# Reading the interface between a minibinder and an ester cyclase

The target is an ester cyclase from Halobacteria, possibly one domain of the full protein. The site is a face of beta strands and adjoining loops, where nonpolar and charged side chains lie close together. A 63-residue minibinder meets it with two helices.

Target sequence: MAETTSDPKGLAEEYAAIWNEQEFSRLSNVVADSFTFTSPTSGTIEGREDFEAYARETVAAFPDFEITVHEMLAGEDLVMAEGTLSGTHEGEFDGISPTHETFEIRDMARFVVEDGKLQEERAFFDRQELFDQLRLLEE

Starting binder sequence: GLSVPQKLFKLLKKELEKAEEEGSEQKKLDAFIAIHDTLSAVYPDGKVKDPQKAFDNLEAYFN

All structures and changes in binding described here come from computation, with nothing measured. Each round makes substitutions in the baseline, meaning the best binder so far, which changes only where stated.

## The central strands and their surroundings

Problem 1. In helix 2, His36 contacts target Met80, Met108, Ala109, Arg110 and Arg122, and hydrogen-bonds to the Arg122 backbone. What does H36V do?

Solution. It is predicted to weaken binding. Valine touches target Met80, Arg110 and Phe124, but probably cannot replace histidine's reach and hydrogen bond.

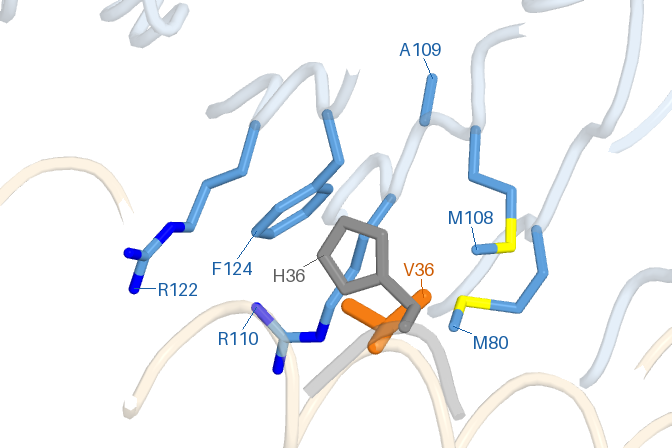
H36V near target Met80, Met108 and Arg122, with the old side chain gray, the new one orange and target residues blue. Each close-up shows one of several predicted models, with close polar atoms joined by dashes; the text goes by what most predictions agree on, which may be fewer bonds.

Problem 2. Phe32, in helix 2, rests against target Glu71, Leu73, Met80, Ala81, Glu82 and Met108. How does F32Y fare?

Solution. The substitution is computed to be unfavorable. No reliable placement emerges, so the cost of burying a hydroxyl is only a possible explanation.

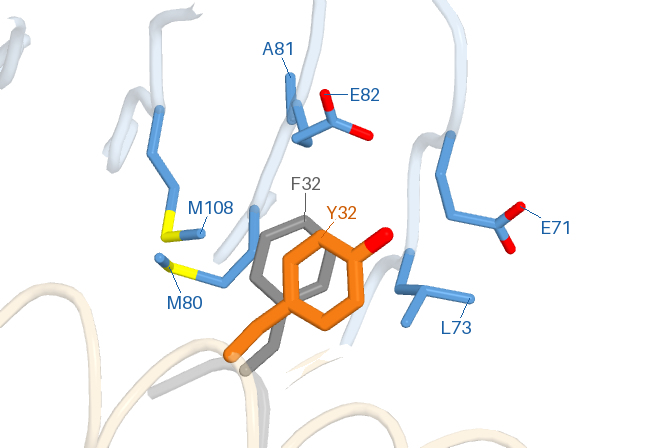
F32Y with target Leu73, Met80, Glu82 and Met108.

Problem 3. In helix 1, Phe9 lies against target Glu82, Arg106, Asp107, Met108 and Phe124. What follows from F9Q?

Solution. Binding is predicted to diminish sharply. The new arrangement is uncertain, but a flexible, polar amide is presumably a poor replacement for a broad aromatic surface.

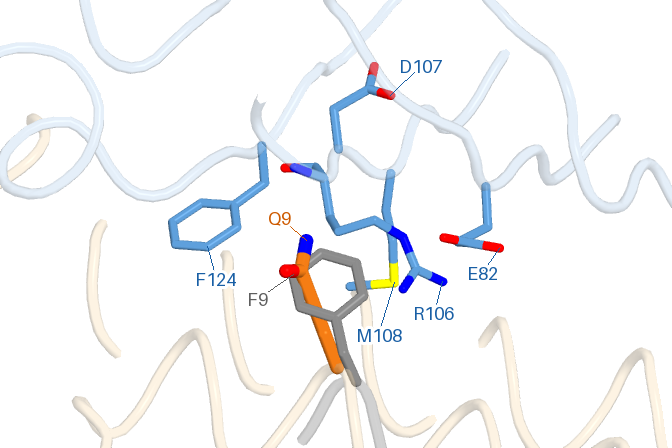
F9Q with target Arg106, Met108 and Phe124.

Problem 4. Glu17, in helix 1, makes no lasting target contact. Does E17D matter?

Solution. Predicted binding is essentially unchanged. Aspartate keeps the charge and also stays off the target, which probably explains the tolerance.

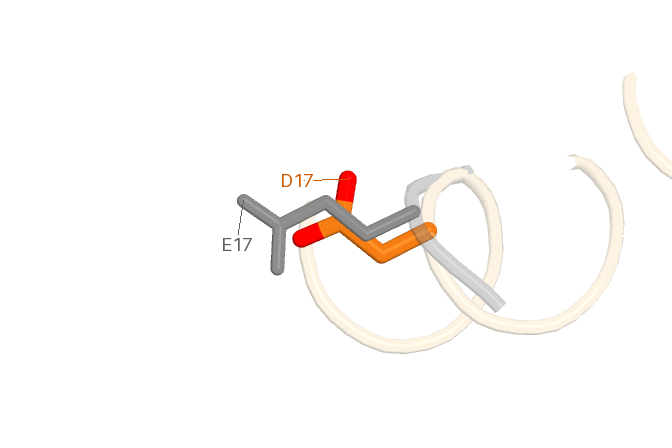
E17D, with no target residue near enough to draw.

## Around target Met108 and Phe124

Problem 5. Lys13 in helix 1 has no steady partner, Phe32 covers the target's Met80 and Met108 patch, and Tyr43 in helix 2 touches target Phe124. What does K13D/F32L/Y43F do?

Solution. The combination is predicted to strengthen binding greatly and becomes the baseline. Asp13 forms a salt bridge with target Arg106, Leu32 contacts target Leu73, Met80 and Met108, and Phe43 stays against target Phe124. Swapping a positive charge for a negative one near arginine plausibly helps, but this round cannot separate the three contributions.

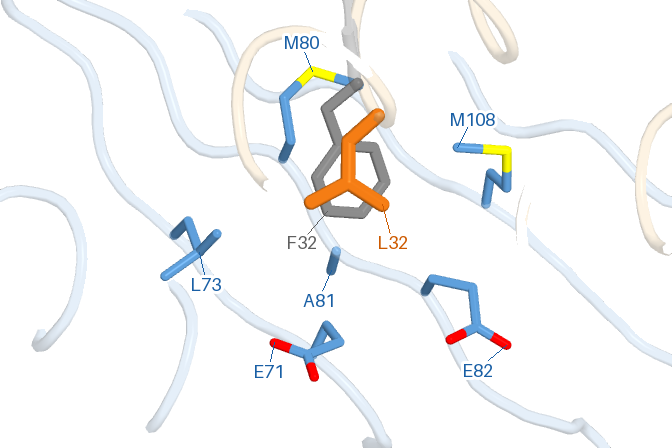
F32L with target Leu73, Met80 and Met108.

Problem 6. Leu39, in helix 2, now touches only target Phe124. What is the effect of L39A?

Solution. It is predicted to boost binding and joins the baseline. Alanine keeps that contact, while binder Leu16 reaches target Glu82 and binder Leu32 trades target Leu73 for Ala81 and Glu82. Less bulk may let the helices settle more comfortably.

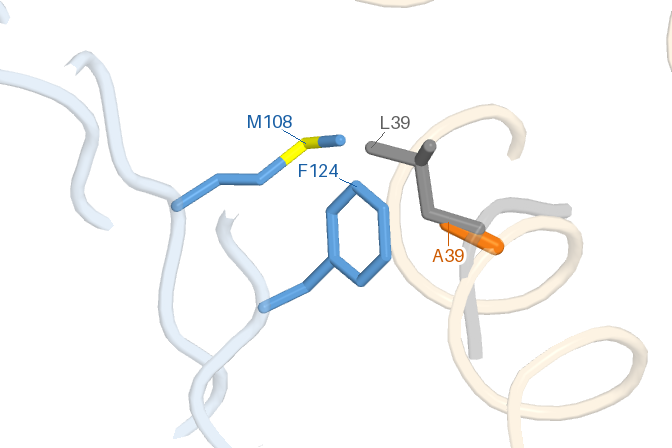
L39A with target Met108 and Phe124.

Problem 7. Lys7, in helix 1, has no persistent target contact. How does K7R fare?

Solution. It is computed to be unfavorable. Arginine finds no partner either, and although binder Leu16 leaves target Glu82, the contacts offer no clear explanation.

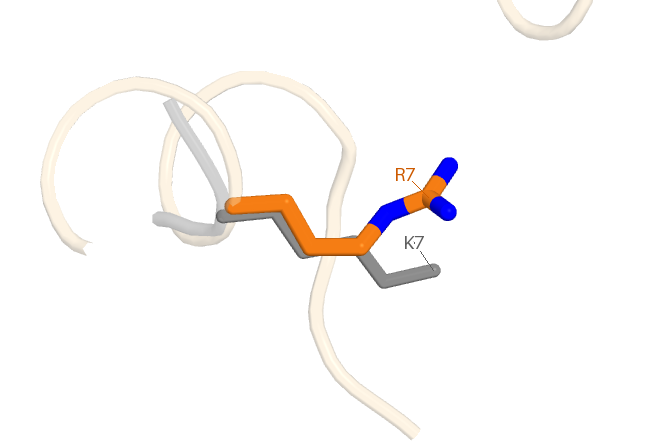
K7R, with no target residue near enough to draw.

Problem 8. Binder Ala39 sits against target Phe124. What happens with A39W?

Solution. Binding is predicted to weaken greatly. Tryptophan still touches Phe124, but binder Leu32 loses target Ala81 and Met108. The large ring may prop the helix away, consistent with alanine outperforming leucine here.

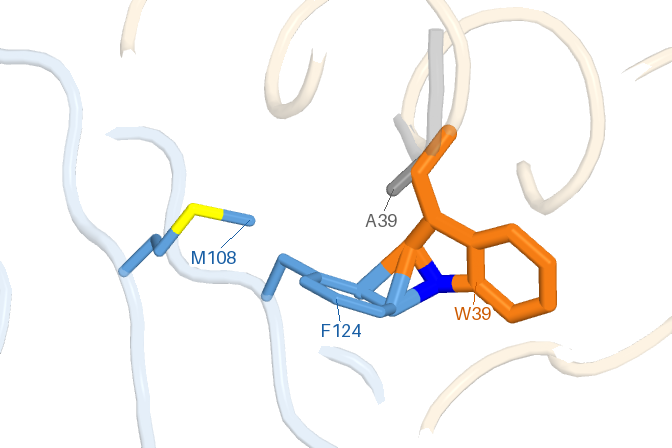
A39W with target Met108 and Phe124.

## Helix 1 and the near end of helix 2

Problem 9. Gln6, in helix 1, only grazes target Asp126 and Glu129. What does Q6S do?

Solution. The substitution is computed to be neutral. Serine makes no steady contact, suggesting that those glancing interactions contribute little.

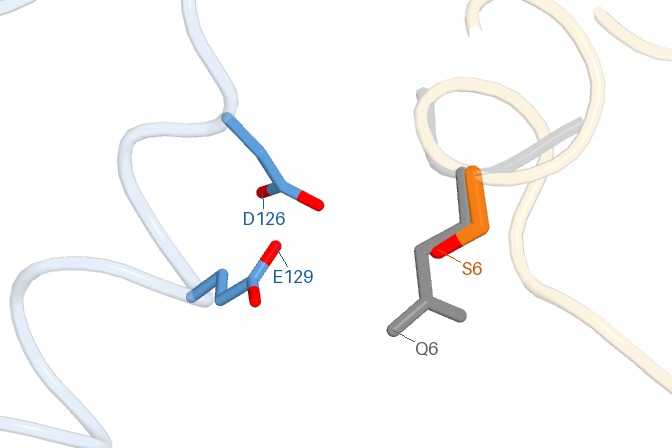
Q6S with target Asp126 and Glu129.

Problem 10. Leu12 in helix 1 touches target Glu82. In helix 2, Leu29 meets target Leu73 and Met80, and Leu32 meets target Met80, Ala81, Glu82 and Met108. How does L12Y/L29F/L32D fare?

Solution. It is computed to be strongly unfavorable. On the target, Tyr12 adds Met108, Phe29 trades Leu73 for Ala74 and Gly75, and Asp32 keeps only Met80. A carboxylate in a largely nonpolar patch is a likely burden, though no substitution is tested alone.

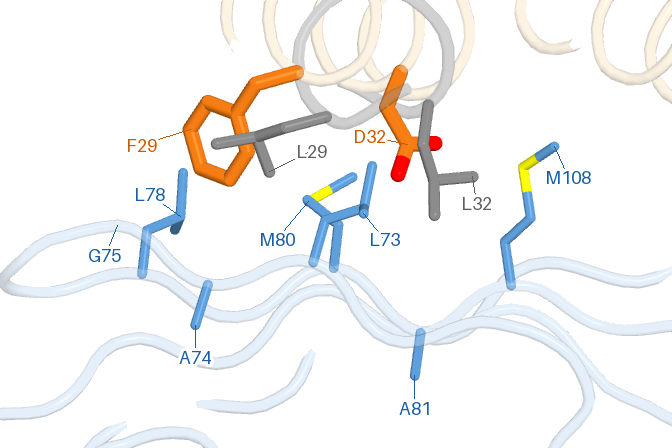
L29F and L32D with target Leu73, Met80 and Met108.

Problem 11. Leu8, in helix 1, leans on target Phe124. What follows from L8E?

Solution. Predicted binding holds level. Glutamate just brushes Phe124, while binder Phe43 gains target Pro40. The leucine contact appears dispensable, or is offset elsewhere.

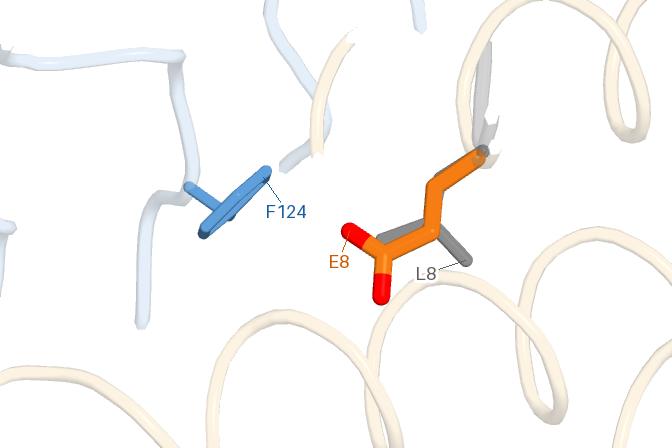
L8E with target Phe124.

Problem 12. Binder Leu12 touches target Glu82, binder Leu29 touches target Leu73 and Met80, and Asp45 in helix 2 has no steady partner. What does L12I/L29M/D45Y do?

Solution. It is predicted to diminish binding. Ile12 adds target Met108, Met29 adds target Ala74 and Leu78, and Tyr45 reaches target Thr38. However, binder Leu32 loses target Ala81 and Met108, and binder Glu25 approaches the similarly charged target Glu71. These costs may outweigh the gains, with no single substitution clearly responsible.

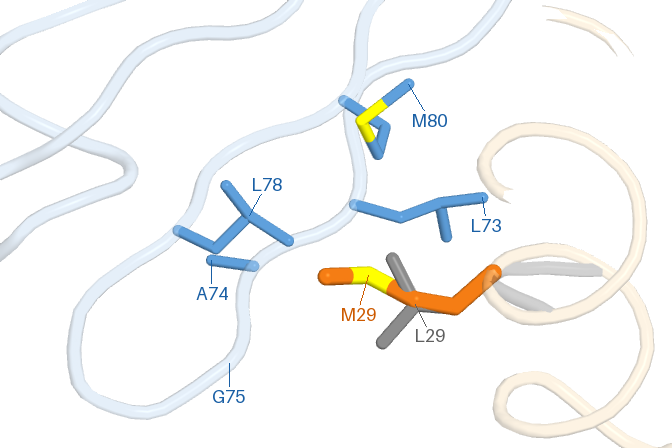
L29M with target Leu73, Ala74, Leu78 and Met80.

Problem 13. Binder Phe9 now contacts target Arg106, Asp107, Met108 and Phe124. How does F9Y fare?

Solution. Little change in binding is predicted. Tyrosine keeps those contacts and hydrogen-bonds to the target backbone at Arg106, Met108 and Phe124. The ring seems to be what matters, and the new bonds may only repay the cost of stripping water from the hydroxyl.

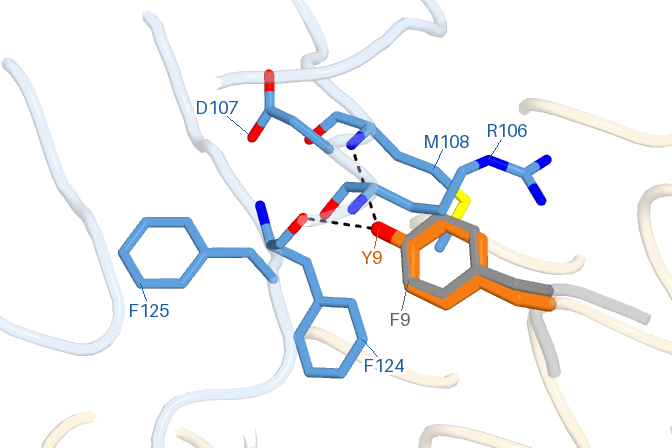
F9Y with target Arg106, Met108 and Phe124.

## The target's loops and adjoining strands

Problem 14. Pro5, in helix 1, rests on target Phe124 and Asp126. What is the effect of P5R?

Solution. It is computed to be neutral. Arginine gains a salt bridge with target Asp126 and a hydrogen bond to target Gln128 but gives up Phe124, perhaps an even exchange.

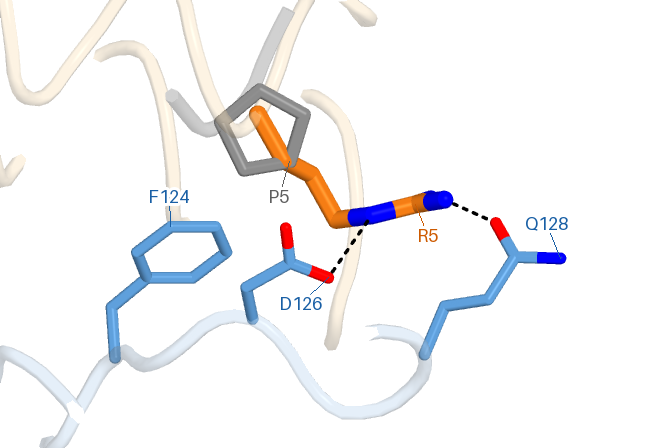
P5R with target Phe124, Asp126 and Gln128.

Problem 15. Pro44, in helix 2, makes no lasting target contact. What does P44L do?

Solution. It is predicted to strengthen binding and enters the baseline. Leucine lies against target Thr38, Ser39 and Pro40, and binder Ser40 gains a hydrogen bond to target Arg122. The added packing probably helps, and removing proline may also relax the helix.

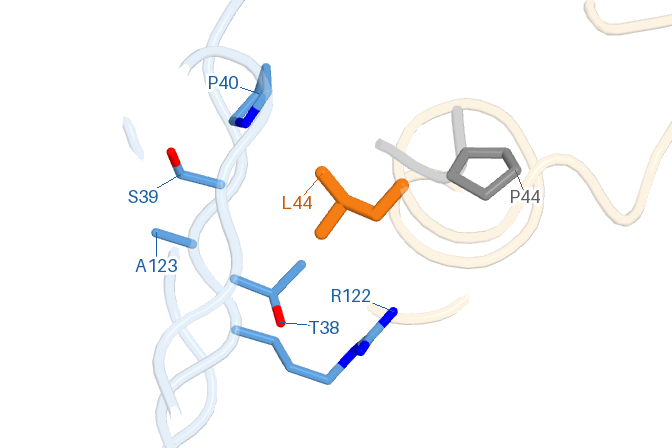
P44L with target Thr38, Ser39, Pro40 and Arg122.

Problem 16. Binder Leu32 contacts target Met80, Ala81, Glu82 and Met108. What happens when L32F restores the starting residue?

Solution. Predicted binding stays about the same. Phenylalanine keeps these partners and adds target Leu73. Either nonpolar side chain seems to fit, hinting that the gain in round 5 owes more to K13D, Y43F or both, though the baseline has since changed.

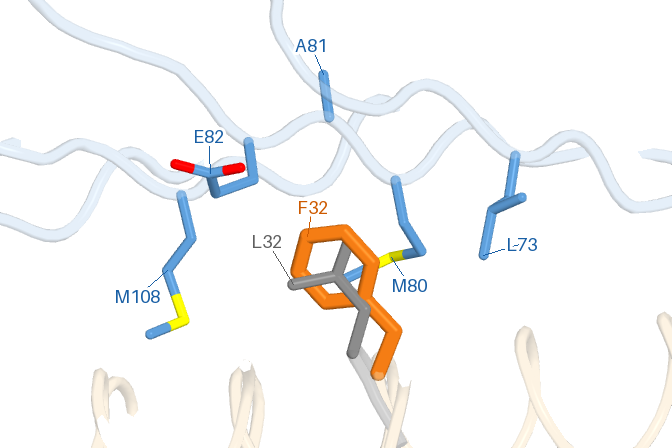
L32F with target Leu73, Met80 and Met108.

Problem 17. Asp37, in helix 2, forms a salt bridge with target Arg110. How does D37W fare?

Solution. It is predicted to leave binding much as it is. Tryptophan has no steady partner, so the bridge seems to add little, as is common when water competes for the charges.

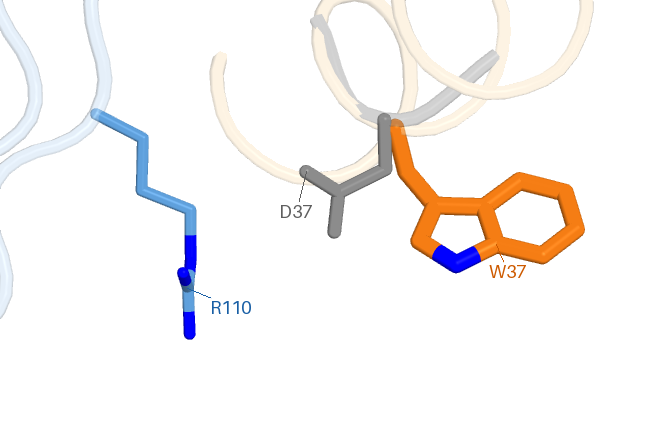
D37W with target Arg110.

Problem 18. Binder Leu44 touches target Thr38, Ser39 and Pro40. What follows from L44I?

Solution. The computed effect is negligible. Isoleucine trades target Thr38 for Phe124, apparently supplying comparable nonpolar packing.

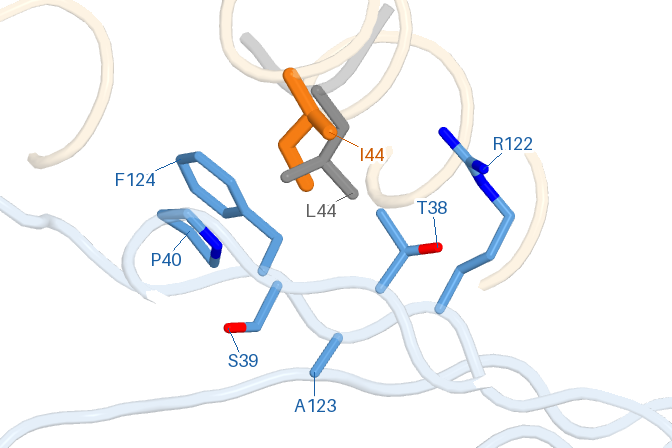
L44I with target Thr38, Ser39, Pro40 and Phe124.

Problem 19. Binder Pro5 still rests on target Phe124 and Asp126. What does P5I do?

Solution. No appreciable change in binding is predicted. Isoleucine keeps both partners, and together with P5R this suggests a tolerant position.

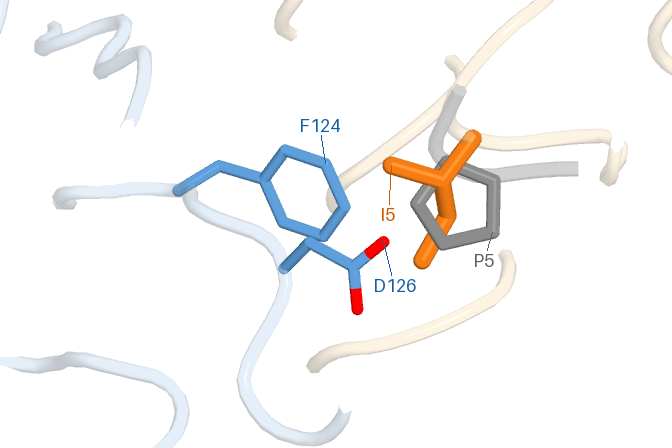
P5I with target Phe124 and Asp126.

## The whole interface

The best design is the baseline set in round 15. It carries K13D/F32L/L39A/Y43F/P44L and is predicted to bind far more strongly than the starting binder.

Final binder sequence: GLSVPQKLFKLLDKELEKAEEEGSEQKKLDALIAIHDTASAVFLDGKVKDPQKAFDNLEAYFN

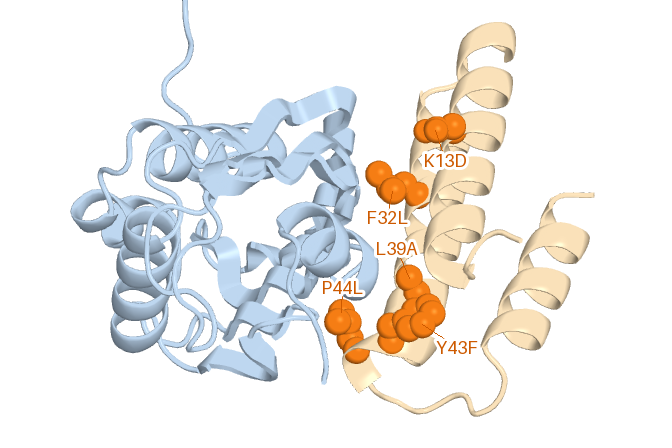
The final complex, with the target pale blue, the binder pale orange and side chains that differ from the start as orange spheres.

The predictions favor a binder that covers target Met80, Met108 and Phe124 with closely fitting side chains. That means an aromatic ring at binder position 9, leucine or phenylalanine at 32, and histidine over valine at 36, where it can hydrogen-bond to the target backbone. Small alanine is preferred at 39, and leucine or isoleucine at 44 extends the interface toward target Pro40. Binder Asp13, opposite target Arg106, and Phe43 belong to a favorable combination, though neither is tested alone.

The predictions argue against glutamine at binder position 9, bulk at 39, tyrosine and probably aspartate at 32, and, for unclear reasons, arginine at 7. Positions 5, 6, 8, 17 and 37 tolerate the substitutions tried. Extra contacts do not reliably improve predicted binding, so the fit over the target's central strands deserves priority.